# Fitting a minibinder to cyclopentanol dehydrogenase

The surface to be covered on this bacterial cyclopentanol dehydrogenase is a largely nonpolar helical face, bordered by strands and loops and dotted with polar side chains. A 65-residue minibinder lays two helices across it.

Target sequence: MIVQTGSMWAIQAIGATPSAAYSAANAGVHAMVRNLAIELAPYNIRINAVAPAVVETPVYNTFLSDDQVKEVLPTFNAFHPLGRNGQPRDVAEAILFLASEQASWITGTILPVDGGVTAGRQ

Starting binder: SHEQERLIQKAKRYKQMFEDIRDDNVSEYNKATDGGDKLNYFLAAETAADAAALDQSIIDLLEAQ

Predicted structure:
């Protein structure tokens, strides 16, 4: 029983910050998850991925000062229909669910955990 | 079995592919000077490293069969 992360940027290209390299890597992960889910099923191994949108992690501090992070991250809240950026716990809870026996009939899925970003466009 | 061994070899090829992607993006990260570029290469490398680790977990599970 295995869970992998992915990204909504590979699912939807919408003038966002992520580059082609990041989008291509995630698209590769999504394709691999779907293919391996079929081949691993006879061995009772489940494989899924989550696809987050903007999640407030320390990764942004690698490239931005604390003041810049405080200025930039809130500008992404409105990107999400639920009106806020994600927190690490939002994604971790989805991963724990997919890894649990409560998800025993779920394999080969890419689960958006994205505050509604991929549900629609206006 | 022969089917298990085929799947193990397939997972090993996926693992190697993602390790190569990781290394390429680490190299690009080190060369980049723009913060946005560095972030994108860092995230691509991290994604590839996670995928390679997933492939190793699959190999381990299959070999334990």
């Amino acid at each position: 029983m295995i869970v992998q992360t992915g990204s909504m940027w590979a699912i939807q290209a919408i003038g966002a910050t992520p580059s082609a390299a990041y989008s291509a890597a995630n698209a590769g992960v999504h394709a691999m998850v779907r293919n391996l889910a079929i081949e691993l099923a006879p061995y009772n191994i489940r494989i899924n991925a989550v696809a987050p949108a903007v999640v407030e992690t320390p990764v942004y501090n690698t490239f931005l000062s604390d003041d810049q992070v405080k200025e930039v991250l809130p500008t992404f809240n409105a990107f999400h229909p639920l009106g806020r950026n994600g927190q690490p716990r939002d994604v971790a809870e989805a991963i724990l669910f997919l890894a649990s026996e409560q998800a025993s009939w779920i394999t080969g899925t890419i689960l958006p955990v994205d505050g509604g970003v991929t549900a629609g466009r206006q | 079995s022969h089917e298990q061994e085929r799947l193990i070899q397939k997972a090993k090829r996926y693992k190697q592919m993602f390790e190569d992607i990781r290394d390429d993006n680490v190299s690009e990260y080190n060369k980049a000077t723009d913060g946005g570029d560095k972030l994108n290469y860092f995230l691509a490398a991290e994604t590839a490293a996670d995928a390679a680790a997933l492939d190793q977990s699959i190999i381990d599970l299959l070999e334990a069969q």

All structures and outcomes here are computed predictions, untested by experiment. Mutations are always in the binder, and each variant is built on and compared with the incumbent, the best design so far.

## 1. L7R

L7, in the binder's first helix, rests against target E39 and Y43. Can arginine take its place?

The mutation is predicted to be strongly deleterious. No reliable binding pose emerges. Although arginine could pair with glutamate, leucine's compact nonpolar shape probably matters more.

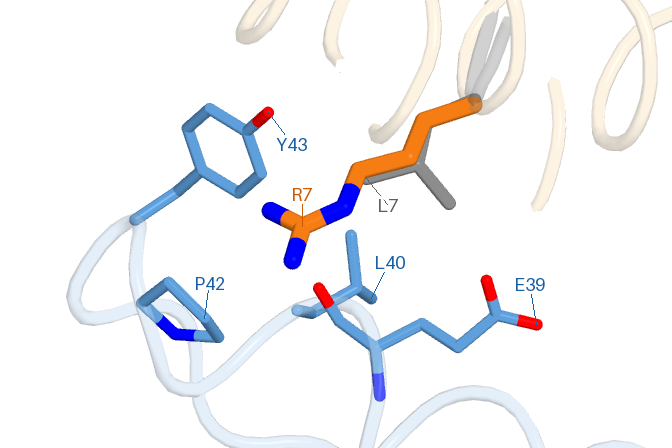
L7R near target E39, L40 and Y43, with the old side chain gray, the new one orange and target residues blue. In every panel, a dashed line is a polar contact in that particular model; a bond that most other predictions lack is treated as absent in the text.

## 2. A44L

What happens when A44, which meets target Y22 from the binder's second helix, grows to leucine?

The variant is a poorer predicted binder. Its placement is uncertain, perhaps because there is little room beside the ring.

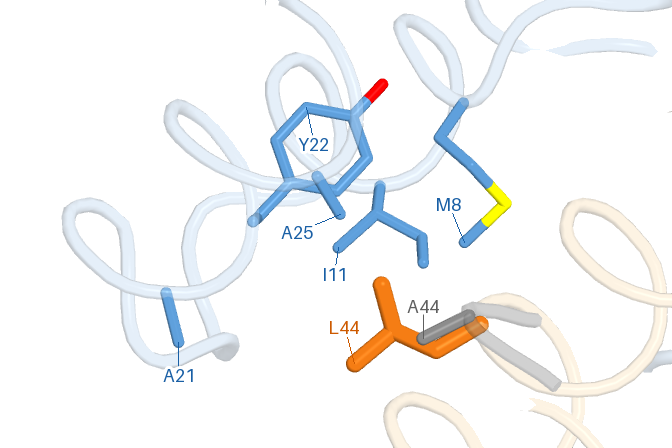
A44L near target A21, Y22 and A25.

## 3. L62S

Near the end of the second helix, binder L62 leans on target Y43. Will serine do?

This swap is predicted to destabilize the complex. The model cannot dock it convincingly; a short, polar serine presumably leaves the tyrosine uncovered.

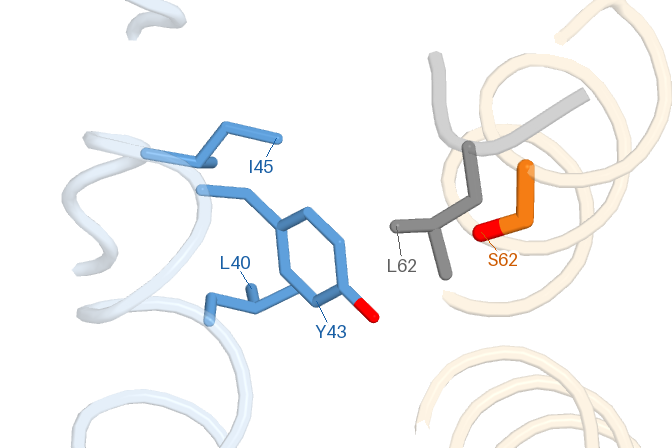
L62S near target L40, Y43 and I45.

## 4. F18Q, K38Y, A51N and L54H

Binder F18 covers target G28, V29 and M32, while K38 meets target F63. Binder A51 grazes target Q4, V29 and M32, and L54 contacts target I2, Q4 and I47. Can all four change together?

The combination is predicted to be deleterious. No clear pose remains. Making three nonpolar positions polar may be responsible, but their effects cannot be separated.

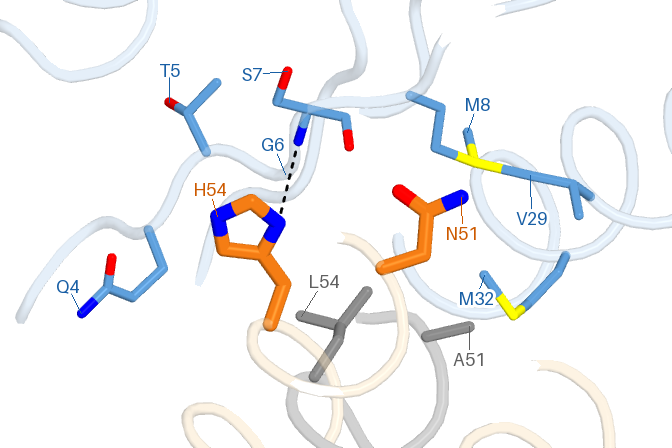
L54H and A51N near target Q4, V29 and M32.

## 5. Q4K, Y14E, N40D and A44T

Binder Q4 touches target Y43 and makes a backbone hydrogen bond with it. Binder Y14 covers target M32 and L36 and hydrogen-bonds to target N35. Binder N40 brushes target T17 and Y22, and A44 meets that same tyrosine. How does replacing them fare?

A poorer predicted binder results, with no dependable pose. Trading Y14's ring for a charge is one plausible cause among several.

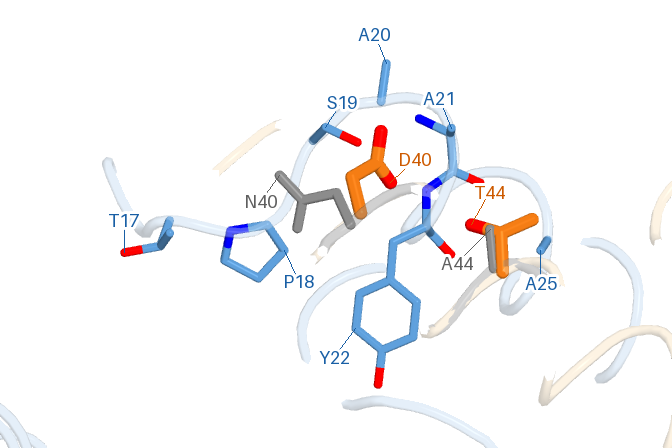
N40D and A44T near target S19, A21 and Y22.

## 6. F18S

Can serine stand in for binder F18, whose ring lies over target G28, V29 and M32?

The mutation is predicted to destabilize the complex. The binder finds no definite position, suggesting that this nonpolar patch needs more cover than serine offers.

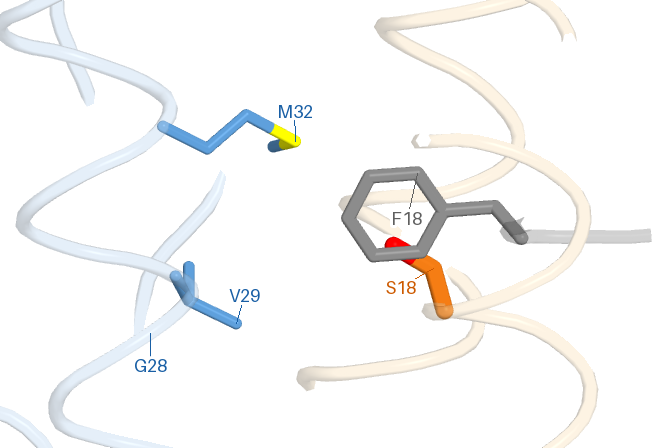
F18S near target G28, V29 and M32.

## 7. A51L and L54I

Binder A51 just reaches target Q4, V29 and M32, and L54 sits against target I2, Q4 and I47. What if both change but stay hydrophobic?

The variant is a much poorer predicted binder. Its pose is unresolved. Leucine may crowd the site, or isoleucine's branching may suit the helix badly.

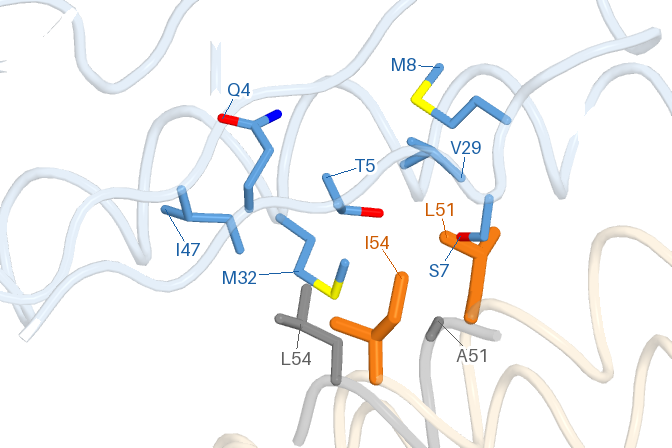
L54I and A51L near target Q4, V29, M32 and I47.

## 8. R6Q and A51E

Binder R6 forms a salt bridge with target E39, while A51 skims target Q4, V29 and M32. How do glutamine and glutamate compare?

Together they are predicted to be strongly deleterious, leaving no trustworthy pose. Either removing the charge pair or placing an acid beside nonpolar residues could contribute.

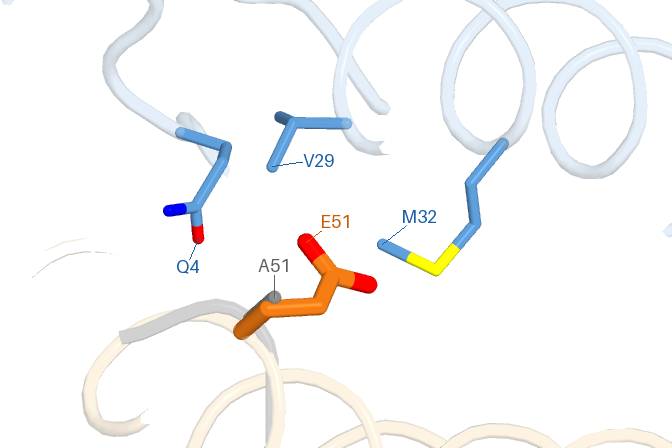
A51E near target Q4, V29 and M32.

## 9. A51H

Is there room for histidine where binder A51 lightly touches target Q4, V29 and M32?

This single mutation is predicted to be deleterious. Docking is again uncertain. Every larger residue tried here belongs to a losing variant, which suggests tight space, though only histidine is tested alone.

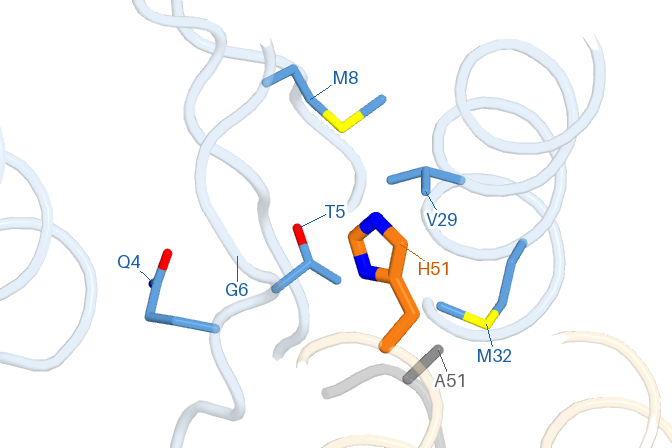
A51H near target Q4, V29 and M32.

## 10. N40D and L61Q

Binder N40 makes glancing contact with target T17 and Y22, and L61 rests on target I2 and I45. What do aspartate and glutamine bring?

The pair is predicted to stabilize the complex and becomes the incumbent. D40 nestles against target S19 and A21 and hydrogen-bonds to the backbone of target A21 and Y22. Q61 keeps only target I2, and binder K10 and Y14 lose some contacts.

Aspartate suits the exposed backbone NH groups at the start of a helix, so it is the likelier contributor. It is never tested alone, however, and does not rescue variant 5.

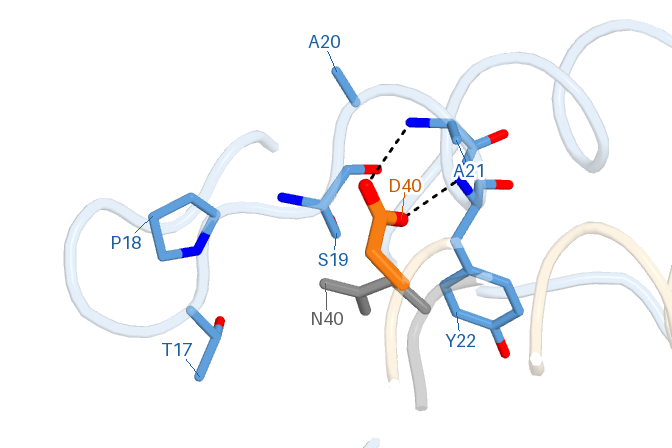
N40D near target S19, A20, A21 and Y22.

## 11. D34S and D50S

D34, in the binder's loop, has no lasting target contact, and D50 only brushes target Q4. Does changing both to serine matter?

The change is predicted to be neutral, so the incumbent stays. S50 hydrogen-bonds to target Q4, perhaps merely replacing a bond to water, while S34 remains out of contact.

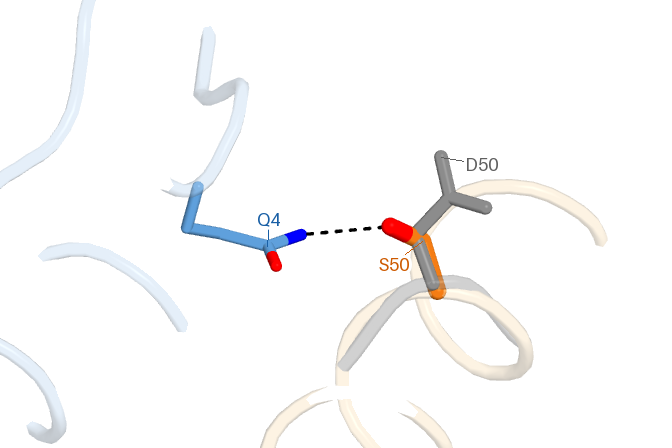
D50S near target Q4.

## 12. A52V

Binder A52 makes no persistent contact with the target. Does valine alter anything?

The mutation is predicted to be neutral and is not kept. V52 also stays clear. Binder Y14 and F18 pick up target M32 and V29 respectively, without evident benefit.

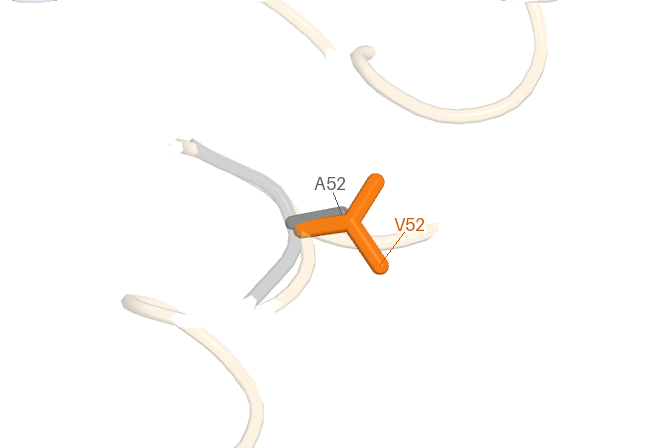
A52V, with no target residue close enough to show.

## 13. S1M and L7H

Binder S1 grazes target Y43, and L7 now contacts target E39, L40 and Y43. Can methionine and histidine serve instead?

This variant is a poorer predicted binder. M1 makes no regular contact, and H7 keeps target L40 and Y43 but loses E39. Binder Q61 and L62 also shed contacts, though I58 gains one. As with arginine, a polar replacement for leucine seems to fit less well.

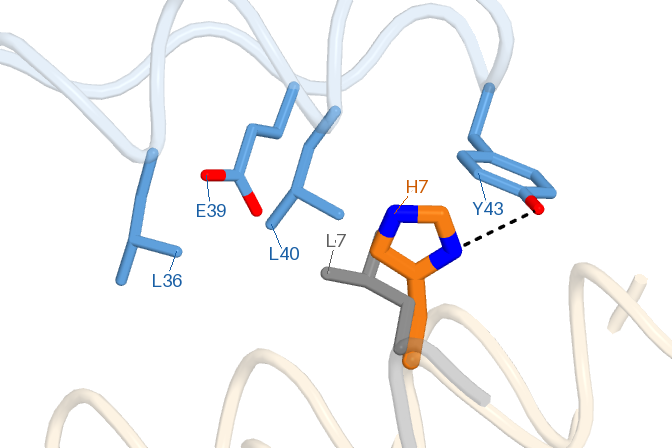
L7H near target E39, L40 and Y43.

## 14. L7A and L62D

Binder L7 and L62 both touch target L40 and Y43, with L7 also reaching target E39 and L62 target I45. What follows from replacing both?

The pair is predicted to destabilize the complex severely. No credible pose survives, probably because the shared patch loses nonpolar cover from both helices.

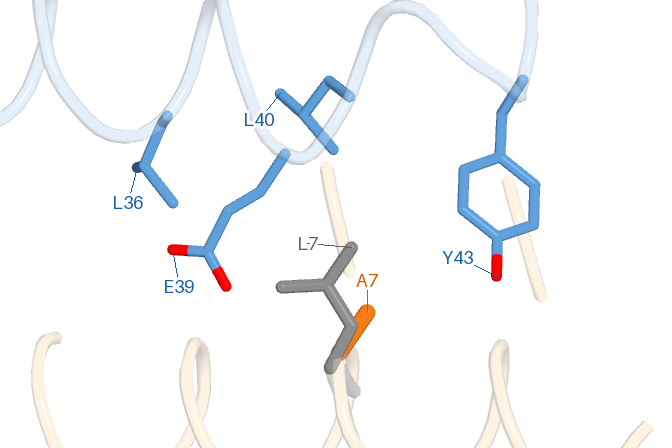
L7A near target E39, L40 and Y43.

## 15. E3Q

Does removing the charge from binder E3, at the fringe of target Y43, make a difference?

It is predicted to be neutral, and the incumbent stands. Q3 is just as peripheral, which may explain the indifference, although binder L62 slips off target I45.

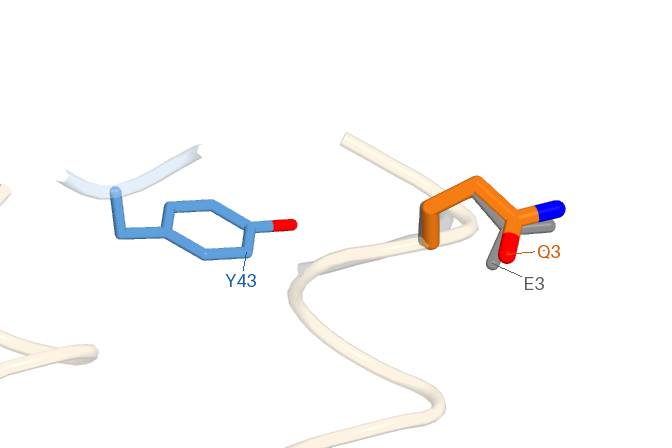
E3Q near target Y43.

## 16. L62M

Can methionine replace binder L62 against target L40, Y43 and I45?

The swap is predicted to be neutral and is set aside. M62 retains only target Y43. Taken with serine's result, this suggests that a sizeable nonpolar side chain against the tyrosine is enough.

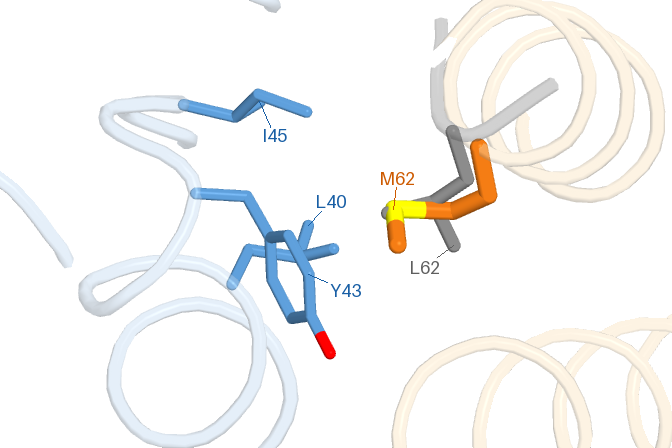
L62M near target L40, Y43 and I45.

## 17. L54R and S57Q

Binder L54 lies against target I2, Q4 and I47, while S57 scarcely reaches target I2. How do longer, polar side chains fare?

The variant is a better predicted binder and takes over as incumbent. R54 gives up target I2 but contacts target Q4, L36 and I47, hydrogen-bonding to the glutamine. Q57 stays marginal. Arginine's long stem and polar tip plausibly suit this mixed surface, though its effect is not isolated.

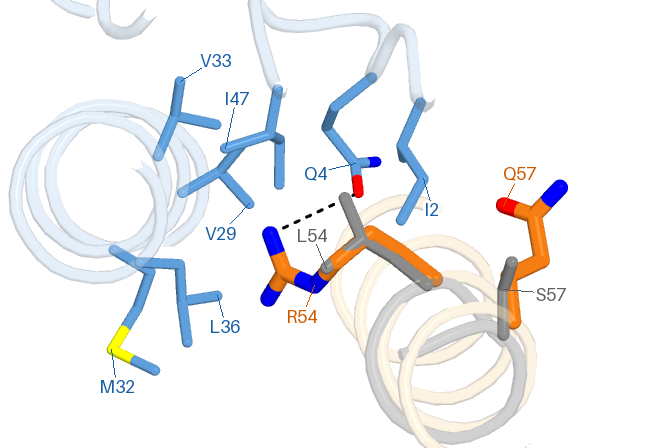
L54R and S57Q near target I2, Q4, L36 and I47.

## 18. Q4R

Binder Q4 touches target Y43 and makes a backbone hydrogen bond with it. What does arginine do here?

The mutation is predicted to be beneficial and is carried forward. R4 makes the same contacts, so they leave the gain unexplained.

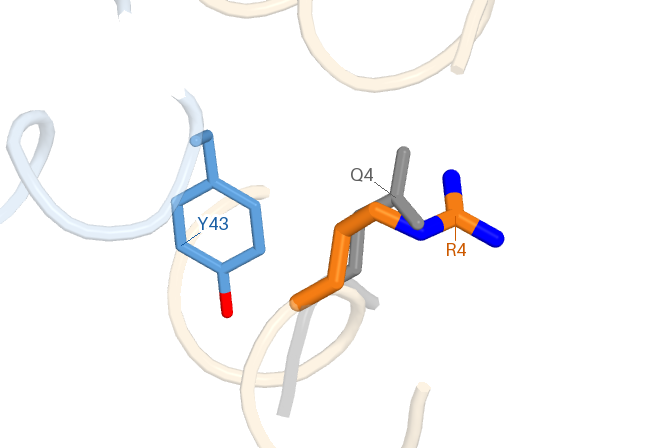
Binder mutation Q4R near target Y43.

## 19. I21M, R22H, L39M and F42Y

Binder I21 and R22 have no stable target contacts, while L39 and F42 both meet target F63. What comes of changing all four?

The set is predicted to stabilize the complex and is kept. M21 reaches target A25, while H22 stays clear. M39 and Y42 hold target F63 and add target Y60 and T62 respectively. Broader coverage may explain the gain, but no single mutation can claim it.

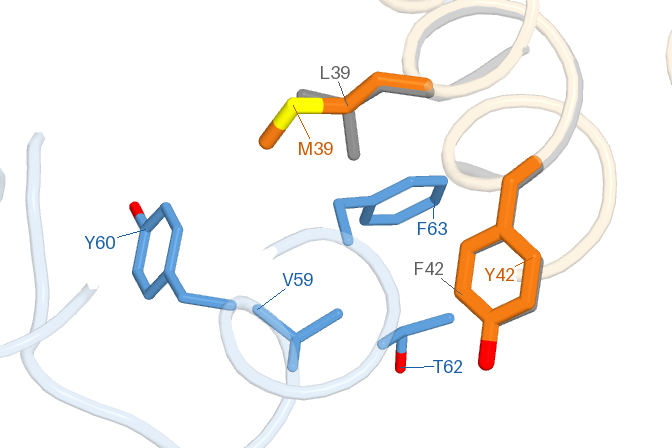
F42Y and L39M near target Y60, T62 and F63.

## What the target wants

The best design combines N40D, L61Q, L54R, S57Q, Q4R, I21M, R22H, L39M and F42Y. It is a far better predicted binder than the start, with a confidently modelled interface.

Final binder: SHERERLIQKAKRYKQMFEDMHDDNVSEYNKATDGGDKMDYYLAAETAADAAARDQQIIDQLEAQ

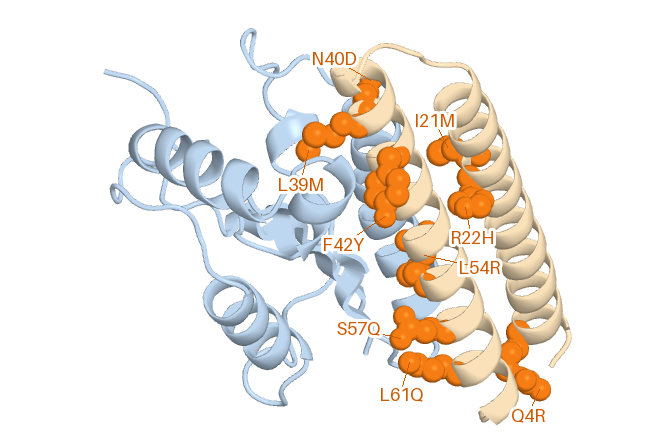
The final complex, with the target pale blue, the binder pale orange and side chains that differ from the start as orange spheres.

The predictions favor nonpolar cover around target L40 and Y43, supplied by leucine at binder position 7 and leucine or methionine at 62, with I58 alongside. They also favor retaining the binder's aromatic F18 against target M32, where Y14 joins it. At the other end, binder M39 and Y42 cover target F63, though their support comes from a combined change.

Polar groups appear most useful where they have specific partners: binder D40 at the backbone of target A20 to Y22, and R54 at target Q4, each introduced with another mutation. Arginine at binder position 4, beside target Y43, is favored on its own.

The predictions argue against enlarging binder A44 or A51, and against small or polar replacements at 7, 18 and 62.